# Mutating a minibinder against 4-hydroxyphenylacetate decarboxylase

The target is the small subunit of 4-hydroxyphenylacetate decarboxylase from Enterobacteriaceae: MSMEYTCNDCQKCAPFDVFKGTCEQSQQRVLLDSPINGCAAFVRKNQCKFCQRYCVKAGTEFVGQCHDKMVYPTMSACETFQPLI

The starting binder has 80 residues: HLKRRLDRELEKAEKGTILSRSLYVSILDLIVEQINKGILSEKDIKKIKRKLKKVLKRQKSKRRAKIIGKIFEEILDYNN

Folding the sequences together gives this model.
Amino acid sequence: MSMEYTCNDCQKCAPFDVFKGTCEQSQQRVLLDSPINGCAAFVRKNQCKFCQRYCVKAGTEFVGQCHDKMVYPTMSACETFQPLI
Amino acid sequence: HLKRRLDRELEKAEKGTILSRSLYVSILDLIVEQINKGILSEKDIKKIKRKLKKVLKRQKSKRRAKIIGKIFEEILDYNN
Repeated sequence: MSMEYTCNDCQKCAPFDVFKGTCEQSQQRVLLDSPINGCAAFVRKNQCKFCQRYCVKAGTEFVGQCHDKMVYPTMSACETFQPLI
Repeated sequence: HLKRRLDRELEKAEKGTILSRSLYVSILDLIVEQINKGILSEKDIKKIKRKLKKVLKRQKSKRRAKIIGKIFEEILDYNN
């Protein structure tokens, strides 16, 4: 099963609100939920949801745990970050 | 110190006409840090929820406010 990334998952995306951002590669405004569709410029953000130690809390969409600390998925990865794959 | 910082950031959000992304992230990170340190009482959580509800009512986008509201509710109810 392949990982489905969006523009919000890319280091080159500068969000300016909840739904929209600017792609620094194309200098175009994008919807954050836009799939990357094999974009060659994609560089994954270092966020807690991309850590091997990240576990989502059952029954929630926006709460997880990493090293026994509460985190949220788009939170910046800490110094103990263990990236997926 | 952390409680005073959070109160200042919430006050900025209450005074403003929009909740900027930087202010949203600042408030979110401060809440998360305080939950992890175990320094938020049930009374503190109710107070924070009340203030955030006022901020979100003023947002023009109902969809944006609903998403942000769910994020904060799930985080503030972490220990429930």

The site includes two largely hydrophobic patches on the target, one running from Pro15 to Phe19 and the other built around Phe62, Met70 and Tyr72. The binder meets both, mainly with its second and fourth helices. Every structure and outcome here is a computational prediction, not a measurement.

Each new design is compared with the working design, which is the best so far and begins as the starting binder.

## 1. What does tyrosine do in place of both Lys70 and Ile75?

Predicted binding is greatly reduced. In the binder's fourth helix, Lys70 forms a salt bridge with the target's Glu61 and lies against Phe62, while Ile75 touches Met70. With the tyrosines, the binder has no reliable modelled position. Lost charge or added bulk could be responsible, and both mutations are dropped.

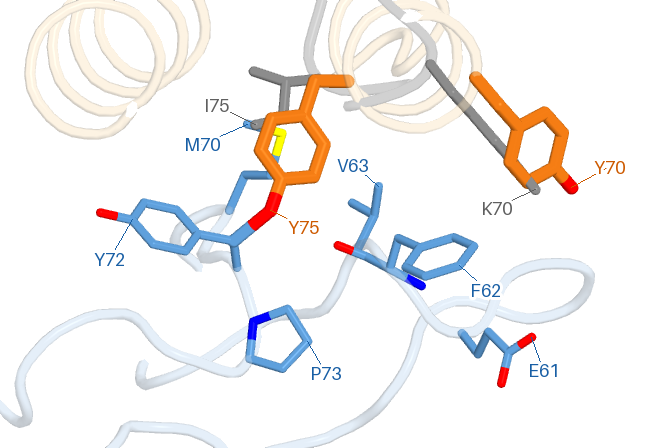
Tyrosines replace Lys70 and Ile75, with old side chains in gray, new ones in orange and target residues, including Glu61, Phe62 and Met70, in blue. These views use one predicted model apiece and draw its polar contacts as dashes; the discussion ignores those that don't recur across predictions.

## 2. How does phenylalanine in place of Asn36 fare, with serine in place of Asp77?

This design ranks worse. Asn36, in the second helix, touches the target's Lys69 and Met70 and hydrogen-bonds to the Met70 backbone. Phenylalanine's side chain cannot make that bond and keeps only Lys69. In the fourth helix, serine gives up Asp77's faint contact with the target's Lys57. The missing hydrogen bond is a plausible cause, though the paired change leaves that open.

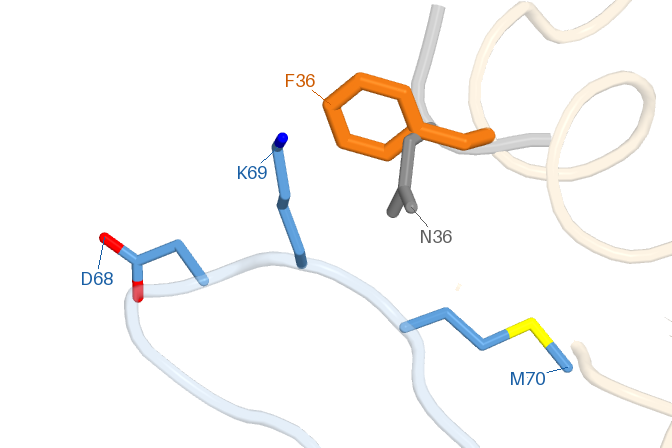
Phenylalanine replaces Asn36 beside the target's Asp68, Lys69 and Met70.

## 3. What about glycine in place of Lys15 and lysine in place of Arg21?

Predicted binding is essentially unchanged, and neither mutation is kept. Position 15, in the binder's first helix, has no lasting contact either way. In the second helix, Arg21 rests on the target's Pro15, whereas lysine rests on Asp17. One flexible, positive side chain seems about as useful as the other.

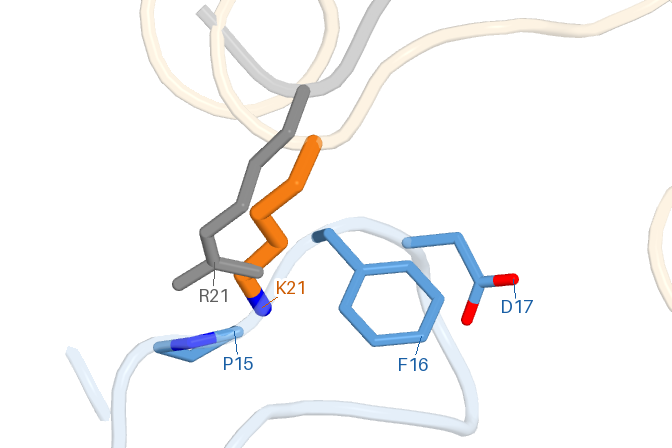
Lysine replaces Arg21 near the target's Pro15, Phe16 and Asp17.

## 4. Does leucine in place of Ile71 make a difference?

The mutation is predicted to be tolerated, with no gain, so isoleucine stays. Both residues reach from the fourth helix to the target's Phe62, which suggests that either aliphatic shape suits the ring. The binder's Tyr78 loses its hydrogen bond to the target's Gln65 at no evident cost.

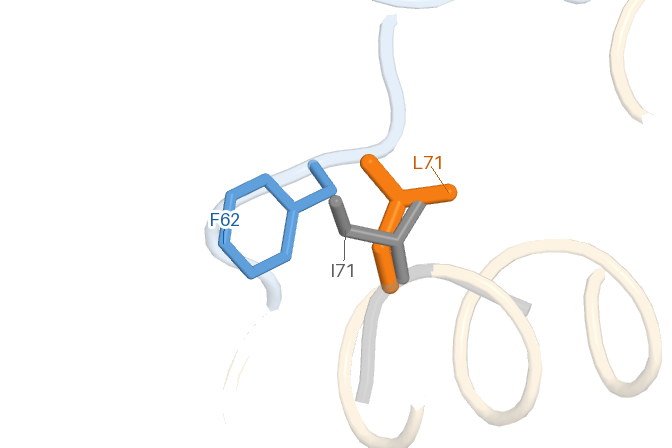
Leucine replaces Ile71 next to the target's Phe62.

## 5. And leucine in place of Arg63?

The design ranks about level, and the mutation is set aside. From the fourth helix, leucine lies against the target's Phe19 as arginine does, so the positive charge appears dispensable. Meanwhile the binder's Glu74 gains contact with the target's Phe62 but sits close to the similarly charged Glu61.

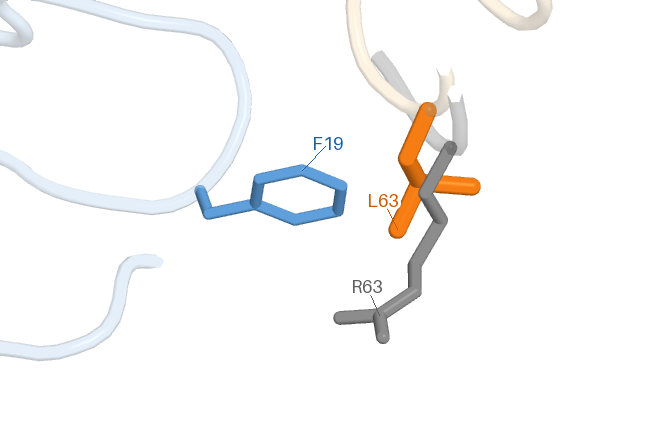
Leucine replaces Arg63 beside the target's Phe19.

## 6. What follows from tyrosine in place of Arg21?

Predicted binding is stronger, and this becomes the working design. Where arginine touches only the target's Pro15, tyrosine extends along Pro15, Phe16 and Asp17, and its backbone hydrogen-bonds to that of Phe16. A broad, rigid ring probably fits this strand better than a flexible chain. The gain comes even though the binder's Arg63 leaves the target's Phe19 and Arg64 leaves Val18.

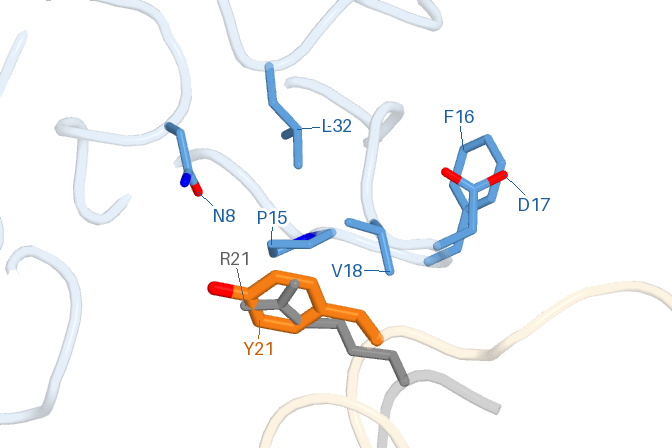
Tyrosine replaces Arg21 among target residues including Pro15, Phe16, Asp17 and Leu32.

## 7. How does the binder respond to lysine in place of Gly16?

It scores above the working design, so Lys16 is carried forward with Tyr21. This position lies in the loop before the second helix, and neither residue makes steady contact with the target. Lysine could restrict the loop's flexibility, but the contacts themselves offer no explanation.

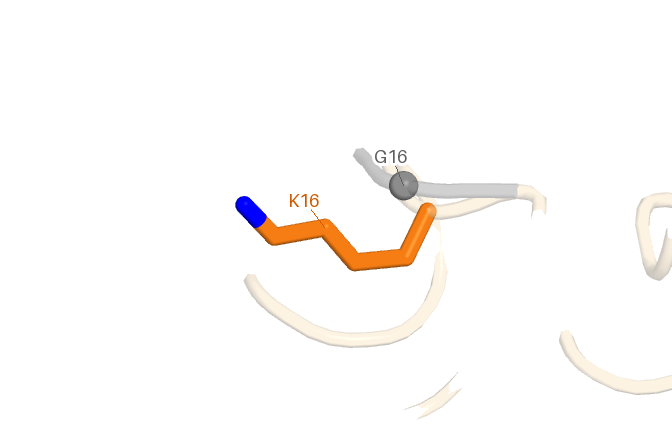
Lysine replaces Gly16, with no target residue near enough to draw.

## 8. What happens with isoleucine in place of Tyr21?

The design ranks far worse. In the working design, Tyr21 now also reaches the target's Leu32. Isoleucine keeps Phe16 and Asp17 but loses Pro15, Leu32 and the backbone hydrogen bond. The binder's Leu19 and Tyr24 also come off the target's Val18, and Ile68 comes off Phe19, while Arg63 and Arg64 pick up contacts. Hydrophobicity alone seems insufficient at position 21.

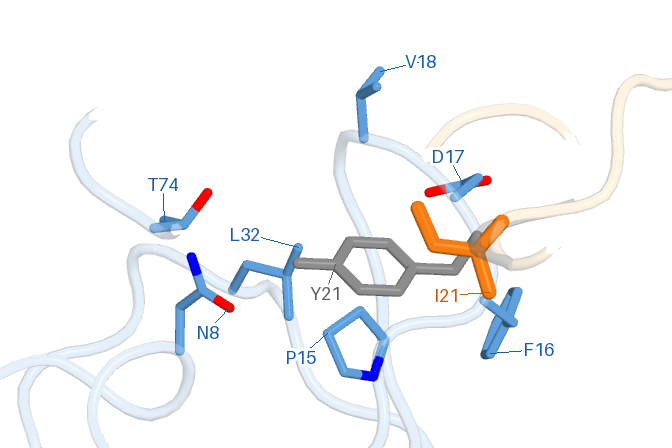
Isoleucine replaces Tyr21 near the target's Pro15, Phe16, Asp17 and Leu32.

## 9. What about phenylalanine in place of Tyr21?

Predicted binding is weaker. The ring still covers the target's Pro15, Phe16 and Asp17, but the Leu32 contact and backbone hydrogen bond disappear, and the binder's Leu19 leaves the target's Val18. Phenylalanine lacks only tyrosine's hydroxyl, which is not part of that bond, so the loss may reflect a small shift in how the residue sits.

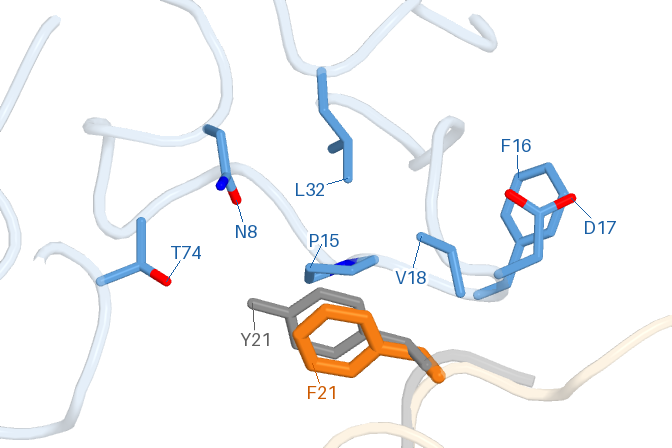
Phenylalanine replaces Tyr21 beside the target's Pro15, Phe16, Asp17 and Leu32.

## 10. Where does asparagine in place of Tyr24 lead?

It scores below the working design. Tyr24, in the second helix, covers the target's Val18, which the smaller, polar asparagine only grazes. The binder's Leu19 also loses Val18 and Ile68 loses the target's Phe19, although Arg64 moves onto Val18. A large side chain at position 24 may help hold this hydrophobic cluster together.

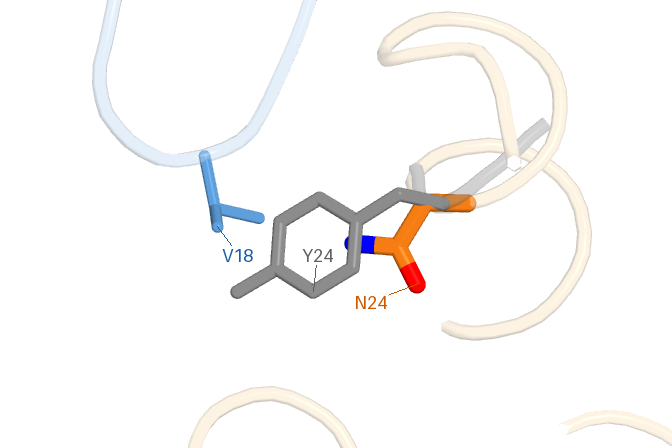
Asparagine replaces Tyr24 next to the target's Val18.

## 11. What is the effect of proline in place of Tyr21?

The mutation is predicted to be severely damaging. Of tyrosine's partners on the target, proline retains only Phe16, without the backbone hydrogen bond. As with isoleucine, the binder's Leu19, Tyr24 and Ile68 lose contacts with the target's Val18 or Phe19, and a new salt bridge from Arg64 to the target's Asp17 does not compensate. Proline's short reach and constrained backbone may both contribute.

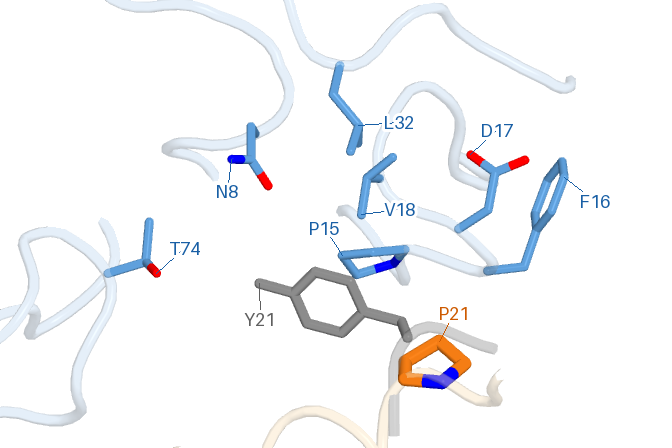
Proline replaces Tyr21 near the target's Pro15, Phe16, Asp17 and Leu32.

## 12. Does glutamate in place of Asp29 change anything?

Predicted binding is reduced. Asp29, in the second helix, hydrogen-bonds to the target's Tyr72, while glutamate merely rests against it. The charge is the same, so the extra carbon probably misplaces the carboxylate. The binder's Leu19 and Tyr21 also lose the target's Val18 and Leu32, respectively.

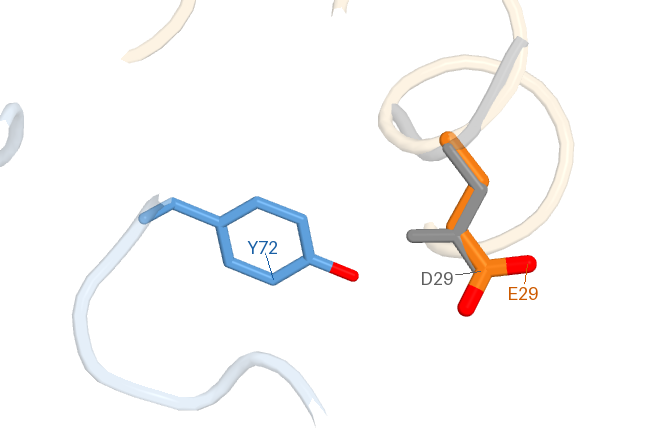
Glutamate replaces Asp29 beside the target's Tyr72.

## 13. How does glutamate fare in place of Arg64?

This design ranks better and becomes the working design. Both side chains lie against the target's Phe19 from the fourth helix, so packing does not explain the difference. Charge might, because the target's Lys20 is nearby and should favor an acidic neighbor over a basic one.

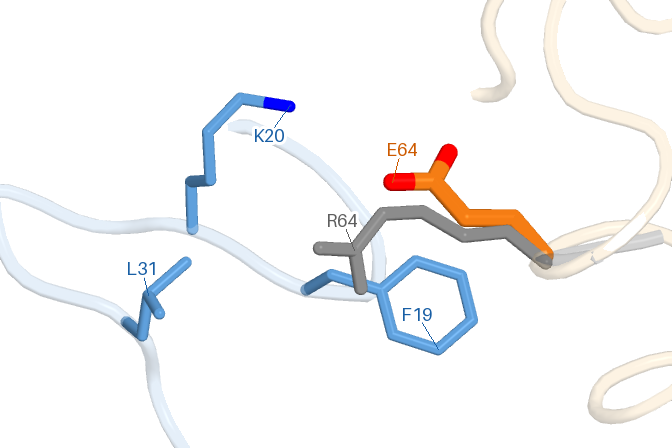
Glutamate replaces Arg64 near the target's Phe19, Lys20 and Leu31.

## 14. What comes of phenylalanine in place of Leu19 and aspartate in place of Glu64?

Together they score below the working design. Position 19, in the loop before the second helix, still touches the target's Val18, and position 64 still touches the target's Phe19. The bulkier ring or the shorter acid could fit less well, but the unchanged contacts point to neither.

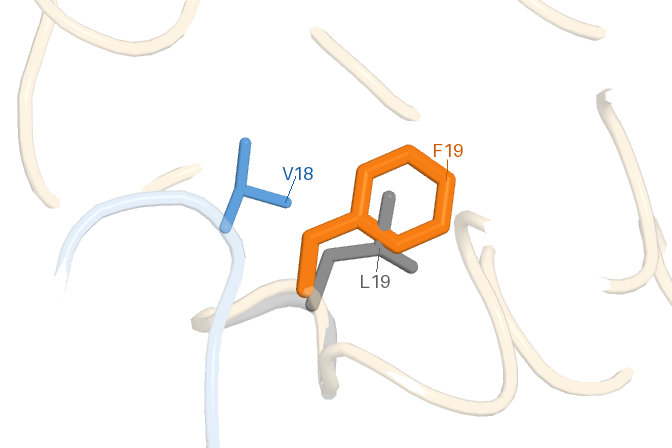
Phenylalanine replaces the binder's Leu19 next to the target's Val18.

## 15. And aspartate in place of Glu74?

Predicted binding is about the same, so glutamate stays. From the fourth helix, both acids touch the target's Thr60 and Phe62 and hydrogen-bond to the backbone of Glu61 and Phe62. Aspartate and the binder's Ile75 also reach the target's Val63, while Lys70 loses its salt bridge and Tyr21 loses the target's Leu32. The preserved hydrogen bonds may be why either length works.

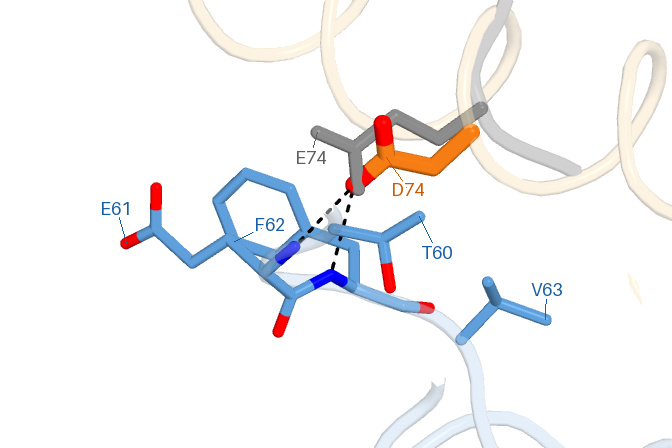
Aspartate replaces Glu74 beside the target's Thr60, Glu61, Phe62 and Val63.

## 16. What does leucine do in place of both Tyr24 and Ile71?

The design ranks worse. Leu71 keeps the target's Phe62, but Leu24 scarcely reaches Val18. The binder's Ile18, Tyr21 and Ile68 lose the target's Asp17, Leu32 and Phe19, respectively, while Arg63 gains Phe19 and Glu64 gains Val18. Leu71 alone is tolerated in design 4, so position 24 is the likelier cause, consistent with the asparagine result.

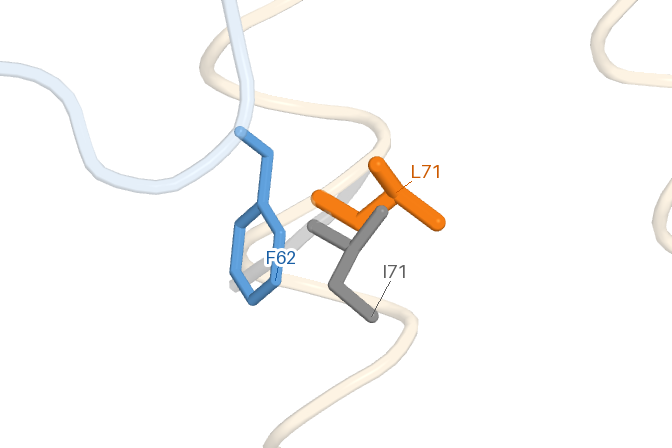
Leucine replaces Ile71 against the target's Phe62.

## 17. What happens with asparagine in place of both His1 and Asp77?

Predicted binding is improved, and both mutations join the working design. Position 1, at the binder's tip, has no steady contact before or after, and position 77 only brushes the target's Lys57 in either form. The contacts do not account for the gain, and neither mutation can be credited alone.

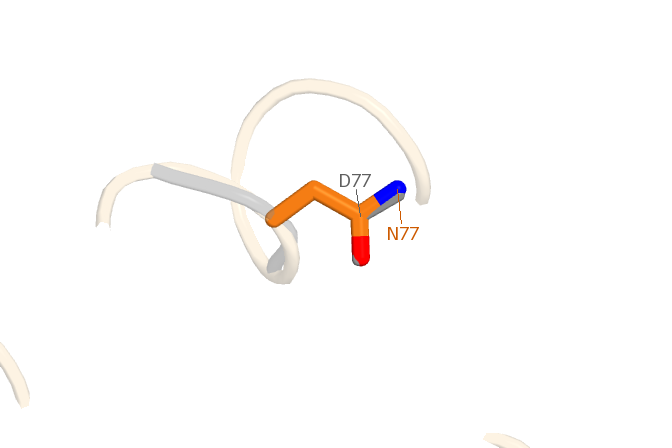
Asparagine replaces Asp77, with no target residue close enough to appear.

## 18. How does phenylalanine in place of Tyr21 fare in this working design?

It ranks about level, and tyrosine stays. Phenylalanine again covers the target's Pro15, Phe16 and Asp17 and misses Leu32, but unlike in design 9 it keeps the backbone hydrogen bond to Phe16. The comparison suggests that the ring and this bond matter more than the hydroxyl, although other positions have changed in between.

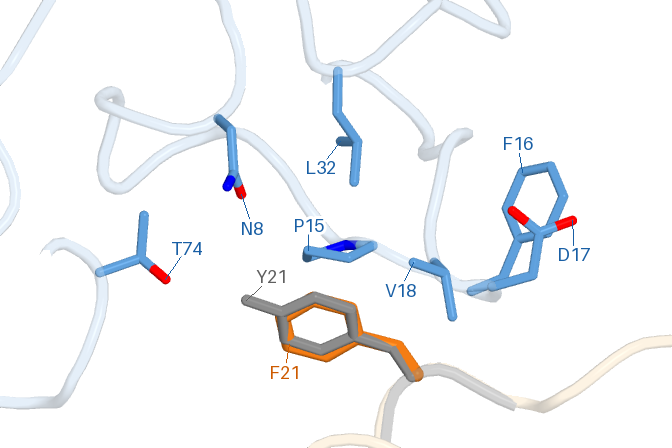
Phenylalanine replaces Tyr21 among the target's Pro15, Phe16, Asp17 and Leu32.

## What does this target want from a binder?

The best overall is design 17, which carries Asn1, Lys16, Tyr21, Glu64 and Asn77 and ranks far better than the start.

Its sequence is: NLKRRLDRELEKAEKKTILSYSLYVSILDLIVEQINKGILSEKDIKKIKRKLKKVLKRQKSKREAKIIGKIFEEILNYNN

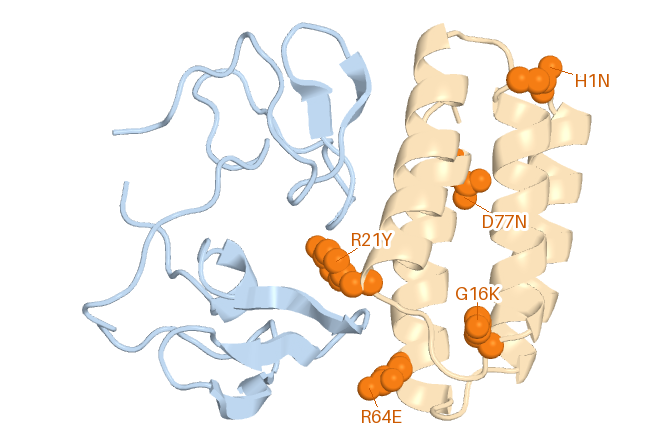
The whole final complex shows the target in pale blue, the binder in pale orange and the side chains that differ from the start as orange spheres.

At the first patch, the predictions favor an aromatic residue at binder position 21, most reliably tyrosine, lying along the target's Pro15 to Asp17 with a backbone hydrogen bond to Phe16. They also favor tyrosine at 24 over Val18, and glutamate at 64, which in the final model forms a salt bridge with the target's Lys20. The binder's Ile67 and Ile68 add hydrophobic cover at Phe19.

At the second patch, they favor aspartate at binder position 29 for the hydrogen bond to Tyr72, either acid at 74 for the backbone of Glu61 and Phe62, and isoleucine or leucine at 71 against Phe62. The binder's Leu28, Val32, Ile35, Asn36, Ile75 and Tyr78 cover the area around Met70 and Tyr72, though none is tested alone. Lys16 and the Asn1 and Asn77 pair are favored for reasons the contacts do not reveal.

The predictions argue most strongly against isoleucine or proline at 21 and paired tyrosines at 70 and 75. They also disfavor smaller residues at 24, a longer acid at 29, and the combinations of Phe36 with Ser77 and Phe19 with Asp64 in the binder.